Substitutions in a nanobody against a bacterial plasmid stabilization protein

The target, a bacterial plasmid stabilization protein: MYEIEFHHDANEEMKAAAVYYEERVTELGSDFLDEIEQGVNRIRQFPLLWSIYEGEYRRYLLKRFPYGLIYRIETEKIFIIAVVHLHRKPRYWKGRG

The starting nanobody, numbered sequentially like the target: QVQLVETGGGLVQAGGSLRLSCAASGRIFLIRGMAWFRQAPGTEREFVALIARDGRTQYADSVKGRFVISRDNDKNMAYLQMNSLKSEDTAIYYCGAGFVGSAGYLRRPSGIDYWGQGTQVTVSS

A model of the two together, with the target as the first chain:
């Protein structure tokens, strides 16, 4: 079973989004995080199922929120490099390595 | 934005029991899972137990069958019931909370976003 690791900046993106939604509607931030967790579990279970986005990176799209998880598969782990809002500048996360 | 406070540490004889508590406050909706770690002098902080948001638990092999982690979501509390204590259990115990509550993610210190100050547990022979 793959271990999951988030880049620090991806964690911060996820937190900022969750706070944003929760401030607008009670429980919506929690709903966002639920969907993130479901997505992480689906990626762990089926790491090759989701669309190739660029190079070694794949993108999992959330259902209820305009966000995606950008990840790569390493030998023993799945590395989540970004939690991206879909209308943000493409590839802004490429410098994170 | 999330604060964690541990209580319940102390001195106990081998074979005895202690119950640790961890109270969470602040932006508690960010907490997706909770864990206990411990650190003995001269060692790295080691995983003890975790409980994910969905209630799934995991334990370090050294405590399995002796320790029970639980949580009370209404009170924003996590608990660690420690039974059959051994001198090797002597350590500072830290409550940790994870922003992403996958069980595998919470087993590593890097997967913990919020730490308590720790509470000393001392098991005498």
């Amino acid at each position: 079973m793959y271990e999951i690791e988030f880049h620090h900046d991806a964690n911060e993106e996820m937190k900022a989004a969750a706070v944003y939604y929760e401030e607008r509607v009670t429980e919506l931030g929690s709903d966002f995080l639920d969907e993130i967790e479901q997505g992480v579990n689906r990626i762990r279970q089926f790491p090759l199922l989701w669309s190739i986005y660029e190079g070694e990176y794949r993108r999992y799209l959330l259902k209820r929120f305009p966000y995606g998880l950008i990840y790569r598969i390493e030998t023993e782990k799945i590395f989540i490099i970004a939690v991206v809002h879909l209308h943000r500048k493409p590839r802004y996360w490429k410098g994170r390595g | 934005q999330v604060q964690l406070v541990e209580t319940g540490g102390g001195l106990v004889q081998a074979g005895g029991s202690l119950r640790l508590s961890c109270a969470a406050s602040g932006r508690i909706f960010l907490i997706r899972g909770m864990a206990w770690f411990r650190q003995a002098p001269g060692t790295e902080r080691e995983f003890v137990a975790l409980i994910a948001r969905d209630g799934r638990t995991q334990y370090a092999d050294s405590v399995k069958g002796r320790f029970v982690i639980s949580r009370d979501n209404d009170k924003n509390m996590a608990y660690l019931q420690m039974n059959s204590l051994k001198s090797e259990d002597t350590a500072i115990y830290y409550c940790g909370a994870g922003f992403v509550g996958s069980a595998g993610y919470l087993r590593r210190p890097s997967g913990i976003d919020y730490w308590g100050q720790g509470t000393q547990v001392t098991v005498s022979s």

All structures and binding effects described here were computed, and none was measured.

The first design combined F29->L, R53->K and G104->S, and its predicted interaction lost strength against the starting nanobody, the initial baseline. In CDR1, F29 had lain against the target's helical residues A18, V19 and E22. In CDR2, R53 had hydrogen-bonded to target S30 and paired with D34, while G104 in CDR3 had no stable partner. The variant could not be placed reliably, so the cost of each substitution remained unknown.

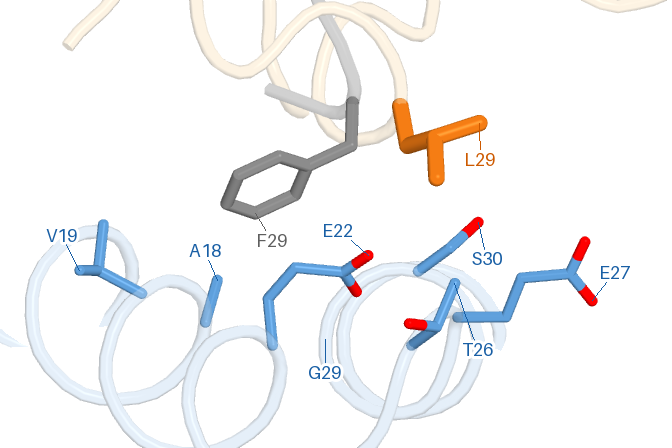
F29->L near target A18, V19 and E22, with the old side chain in gray, the new one in orange and target residues in blue. These views use one predicted model apiece and draw its polar contacts as dashes; the text counts only contacts that most of the models share.

With F99->T in CDR3, the nanobody was predicted to bind better. Threonine kept the phenylalanine's contacts with target M14, K15 and L33. Elsewhere, binder L30 gained packing against target V19, and binder D113 formed a salt bridge with K15. The smaller side chain may have let the neighboring loops settle more closely onto the helices. This design became the baseline.

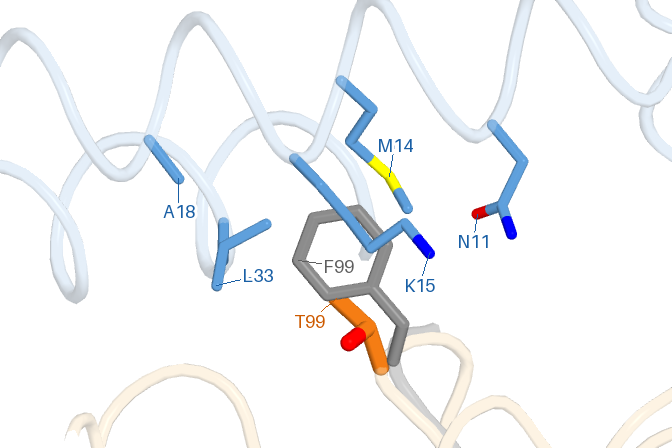
F99->T among target M14, K15 and L33.

Assessed together, R27->V, R32->H and D113->T fell far below the baseline in predicted binding. Each replaced a residue that had formed a salt bridge with the target: R27 with E23, R32 with D34 and E37, and D113 with K15. No dependable pose emerged. Valine and threonine are neutral, and histidine is short and mostly uncharged, so lost charge pairing was a likely cause.

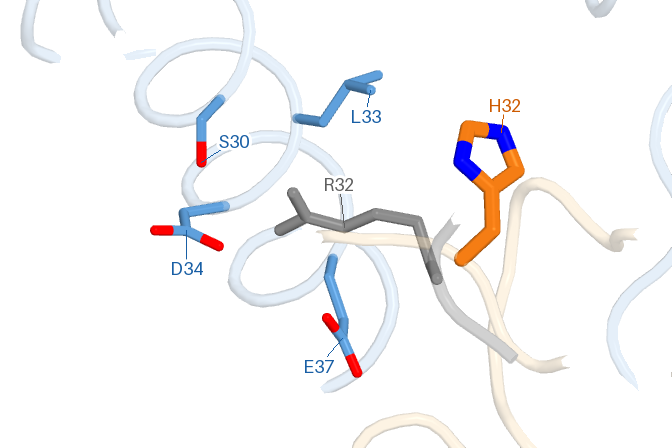
R32->H beside target S30, L33, D34 and E37.

The modelled interaction of the L30->I, R32->S variant was far weaker than the baseline's, and its placement was uncertain. Binder L30 had touched target V19, a contact that isoleucine might plausibly preserve. R32 had done much more, hydrogen-bonding to target S30 and lying against L33 as well as pairing with the acids. Serine has neither that reach nor that charge, making it the likelier culprit.

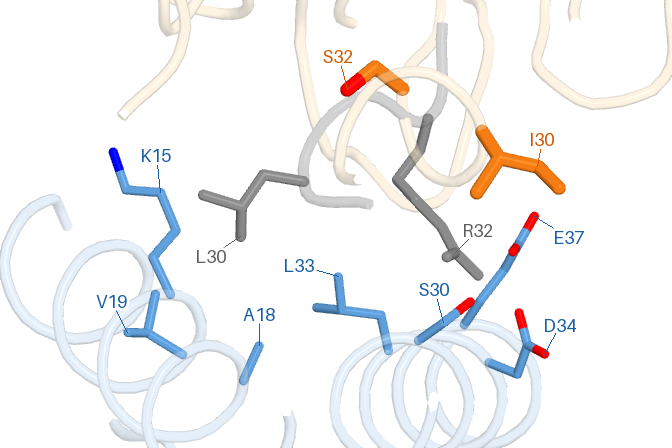
L30->I and R32->S laid onto the baseline pose, near target V19, S30, D34 and E37.

As for F29->L with Y114->R, the prediction was much poorer binding, with no settled pose. In the baseline, F29 spread across target A18, V19, E22, G29 and L33, whereas Y114 in CDR3 only grazed K15. Leucine offers less flat surface than a ring, and arginine would bring a positive charge near that lysine. Either could have hurt.

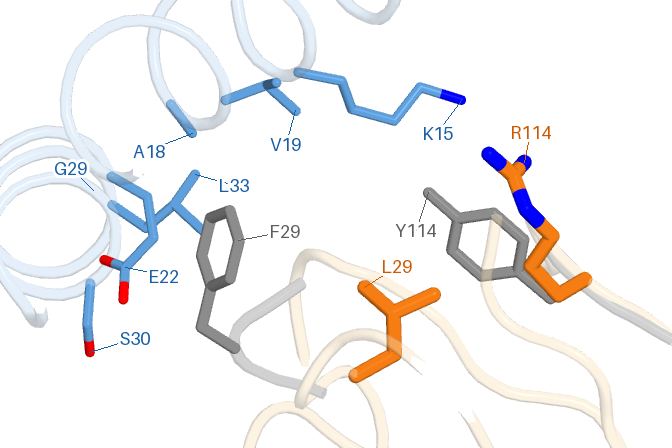
F29->L and Y114->R laid onto the baseline pose, near target K15, A18, V19 and E22.

A design carrying L30->I, R32->S and V100->L was predicted to underperform the baseline badly, and the nanobody shifted on the target. S32 held none of the arginine's contacts, and I30 moved from target V19 to E22. In CDR3, L100 kept the valine's contact with target F6 and added M14 and E37. Binder I31 picked up A18, E22 and L33, but R27 lost V19, and F29 lost A18 and V19. The new packing apparently could not replace the original anchoring.

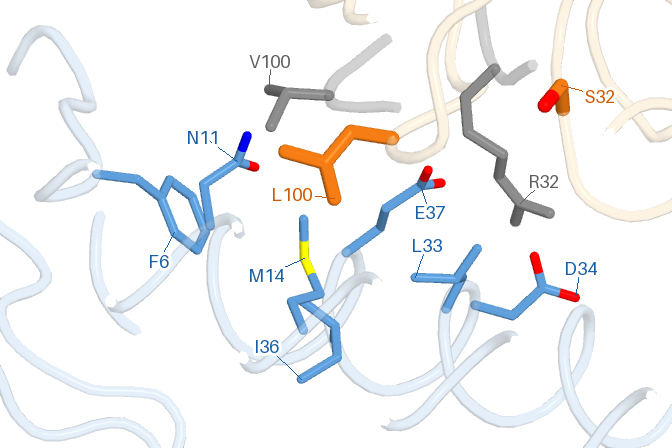
V100->L and R32->S near target F6, M14, D34 and E37.

The single substitution G101->D in CDR3 sharply weakened the predicted interaction and left no credible pose. The glycine's backbone had hydrogen-bonded to target E37 in the starting nanobody, but it had no lasting contact in the baseline. An aspartate might have repelled E37 or restricted the loop in this sequence context, though the contacts did not settle the cause.

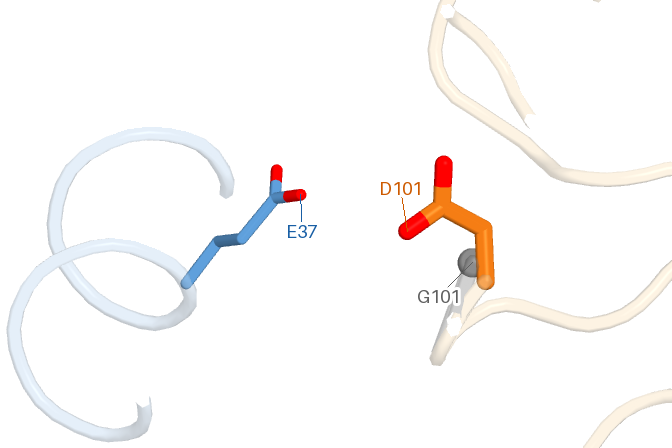
G101->D laid onto the baseline pose, beside target E37.

With L30->F, R32->E and D113->E, binding was expected to be far worse, and the complex was poorly defined. The obvious suspect was the charge reversal at 32, which would set a glutamate against target D34 and E37. However, the design also added bulk where L30 had met target V19, and lengthened the acid that had engaged target N11 and K15.

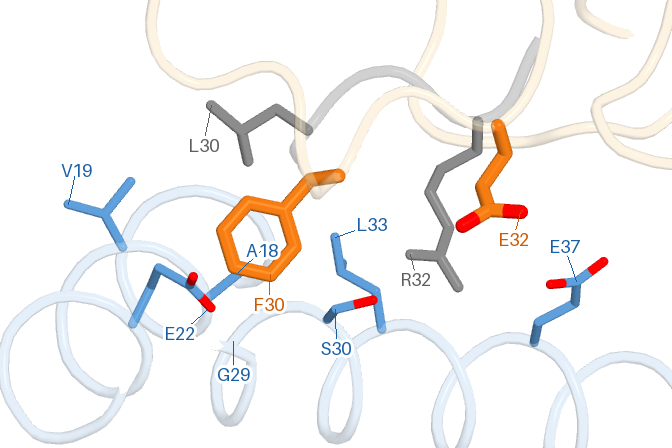
L30->F and R32->E laid onto the baseline pose, near target V19, S30, L33 and E37.

Taken together, F29->V, R32->Y and Y114->W ranked far behind the baseline in predicted binding, without a trustworthy pose. Valine is small for the surface F29 had covered around target A18 and E22, and tyrosine cannot reproduce the salt bridges of R32 to D34 and E37. Tryptophan enlarged a residue that had merely brushed target K15. Their separate effects were unresolved.

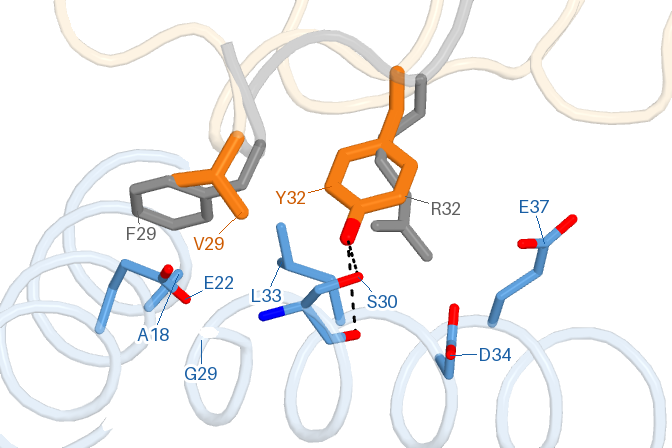
F29->V and R32->Y near target A18, E22, D34 and E37.

The R32->P variant lost a great deal of predicted strength against the baseline. Proline made no persistent contact where arginine had engaged target S30, L33, D34 and E37. Because the substitution came alone, the loss could be assigned to this position, although proline may have distorted CDR1 as well as removing the charge.

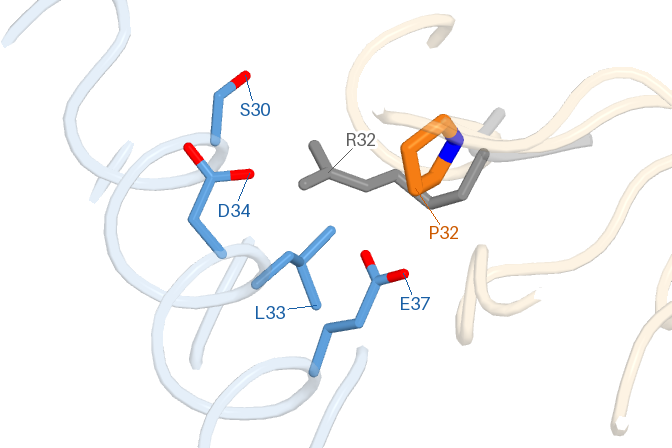
R32->P opposite target S30, L33, D34 and E37.

For L30->W alone, the prediction was much weaker binding. The leucine had rested on target V19, and with tryptophan the nanobody found no reliable placement. The large, rigid indole probably did not fit between CDR1 and the helix. A modest hydrophobic contact does not necessarily mean there is room for a bigger one.

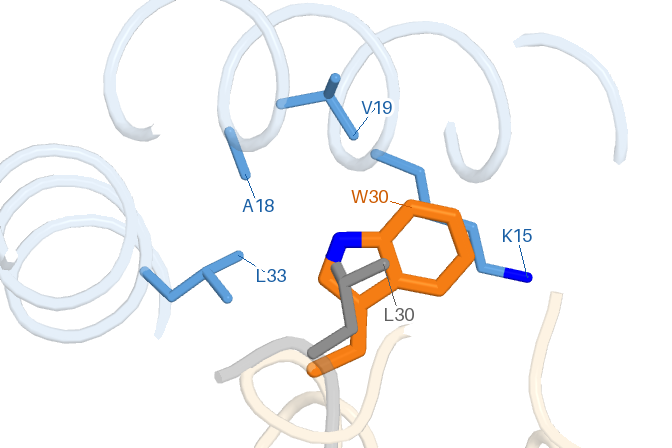
L30->W near target K15, A18 and V19.

The combination of R27->S, F29->L and G104->D was computed to perform far worse than the baseline, with its position on the target unresolved. Serine gave up the side chain that had lain along target V19 and paired with E23, and leucine again removed the ring at 29. G104 had lightly touched target E3, so an aspartate there may have added repulsion.

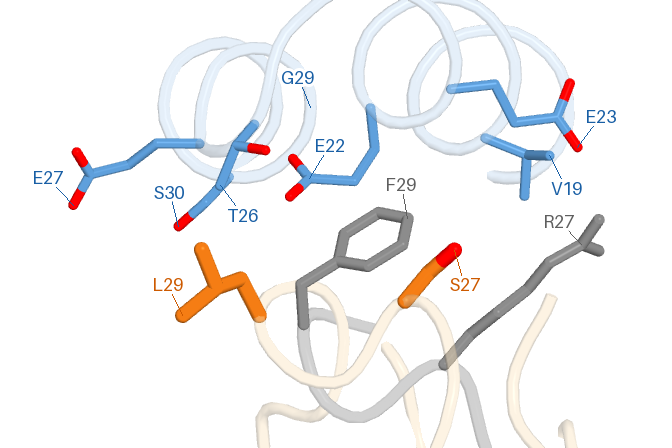
F29->L and R27->S near target V19, E22 and E23.

With R32->I, the modelled interaction fell well short of the baseline, a large loss that left no clear pose. Isoleucine could in principle pack against target L33, but it offers nothing to S30, D34 or E37. Unlike proline, it retains the backbone NH, which strengthened the inference that the arginine's long, charged side chain was what mattered.

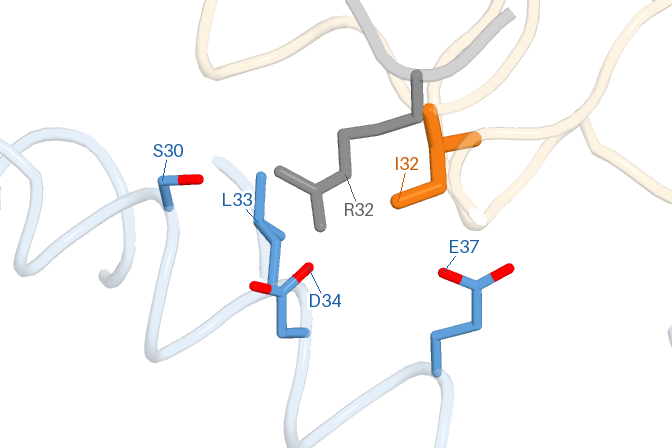
R32->I beside target S30, L33, D34 and E37.

The pair R27->P and F29->P was predicted to bind far worse. P27 only skimmed target E22, without the former V19 contact or E23 salt bridge, and P29 met E22 and E27 instead of the phenylalanine's broad patch. Binder L30 gained target A18, E22 and G29, but in CDR3, T99 lost M14 and K15 and V100 lost F6. Reshaping CDR1 seemed to have pulled CDR3 off its site.

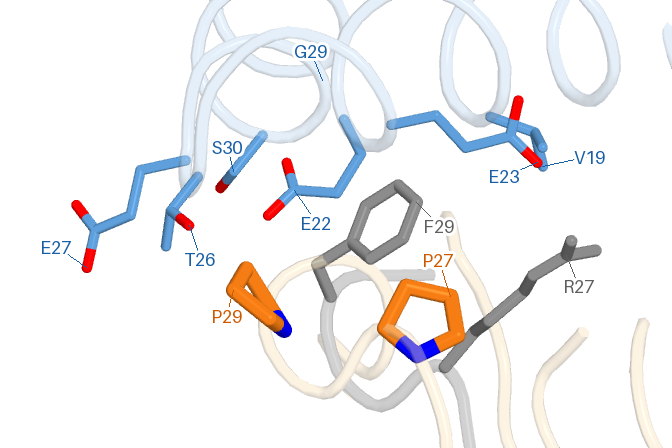
F29->P and R27->P near target V19, E22, E23 and E27.

When R53->K and Y105->F were assessed together, predicted binding dropped far below the baseline and no convincing pose remained. R53 had paired with target D34 and E37, and Y105 in CDR3 had hydrogen-bonded to the backbone of target F6. Lysine keeps the charge but lacks arginine's forked hydrogen-bonding group, and phenylalanine lacks the hydroxyl. Both changes look conservative, yet either could have broken a precisely oriented bond.

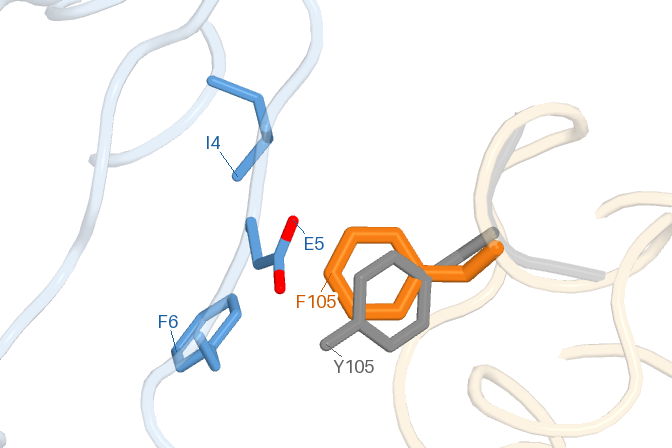
Y105->F laid onto the baseline pose, beside target I4, E5 and F6.

The predicted interaction of the R32->P, Y105->A variant was also much weaker, and its pose was indeterminate. It removed both the arginine that had bridged target D34 and E37 and the tyrosine that had bonded to the strand at F6. Since R32->P was already very costly alone, this said little about position 105.

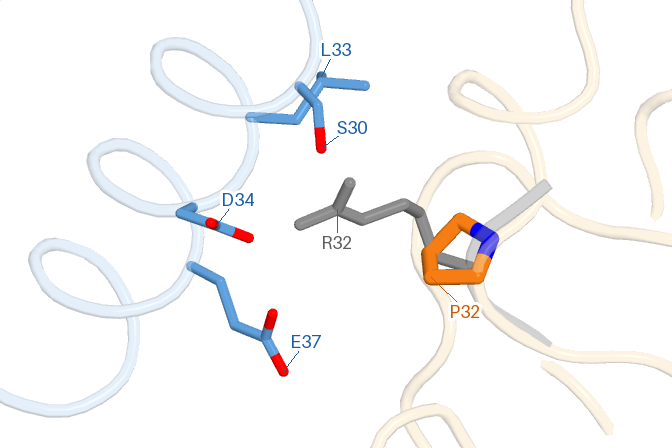
R32->P laid onto the baseline pose, near target S30, L33, D34 and E37.

With G98->S and G104->R, both in CDR3, the nanobody was expected to bind better than the baseline. R104 packed against target E3, which the glycine had scarcely reached, while position 98 made no sustained contact before or after. A long, positive side chain suits that acidic strand residue and plausibly explained the gain, though an effect of S98 on loop shape could not be excluded. Both were carried into the new baseline.

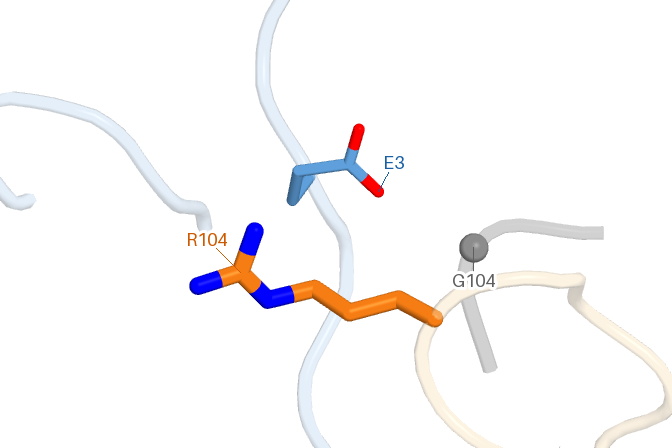
G104->R beside target E3.

Assessed on that baseline, I28->T, G101->D and S102->D outperformed it in predicted binding, and all three were kept. None of the replaced residues had held a stable contact. D102 now formed a salt bridge with target R44, D101 just brushed E37, and T28 in CDR1 remained unengaged. The new charge pair was the most plausible source of the gain. G101->D had been very costly alone, so its effect either depended on context or was outweighed here.

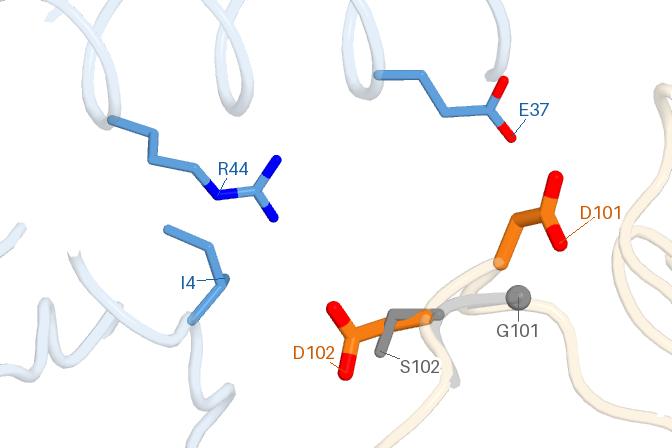
S102->D and G101->D near target I4, E37 and R44.

That design was the best overall. It carried I28->T, G98->S, F99->T, G101->D, S102->D and G104->R, and was predicted to bind far better than the starting nanobody. Its interface was modelled with confidence and included a salt bridge between binder R104 and target E3.

Its sequence: QVQLVETGGGLVQAGGSLRLSCAASGRTFLIRGMAWFRQAPGTEREFVALIARDGRTQYADSVKGRFVISRDNDKNMAYLQMNSLKSEDTAIYYCGASTVDDARYLRRPSGIDYWGQGTQVTVSS

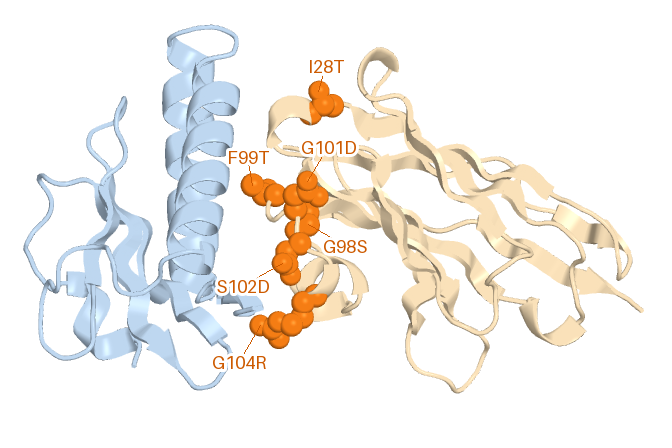
The whole final complex, with the target in pale blue, the nanobody in pale orange and side chains that differ from the start as orange spheres.

For this target, the predictions favor a binder that packs against the helices and matches the charges around them. The clearest requirement is arginine at binder position 32, reaching target S30, L33, D34 and E37, with R53 alongside at D34. On the surface around target A18 and V19, they favor the ring of F29 and a medium-sized aliphatic residue at 30, with R27 pairing with target E23. Support for 27, 29 and 53 is less direct, because they were changed only in combinations.

In CDR3, the predictions prefer threonine to phenylalanine at 99, against target M14, K15 and L33. The best design kept V100 and Y105 at target F6 and D113 at N11 and K15, and it added an acid at 102 facing R44 and an arginine at 104 facing E3. The changes to avoid are replacing R32, putting tryptophan at 30, introducing prolines into CDR1 and placing aspartate at 101 on its own.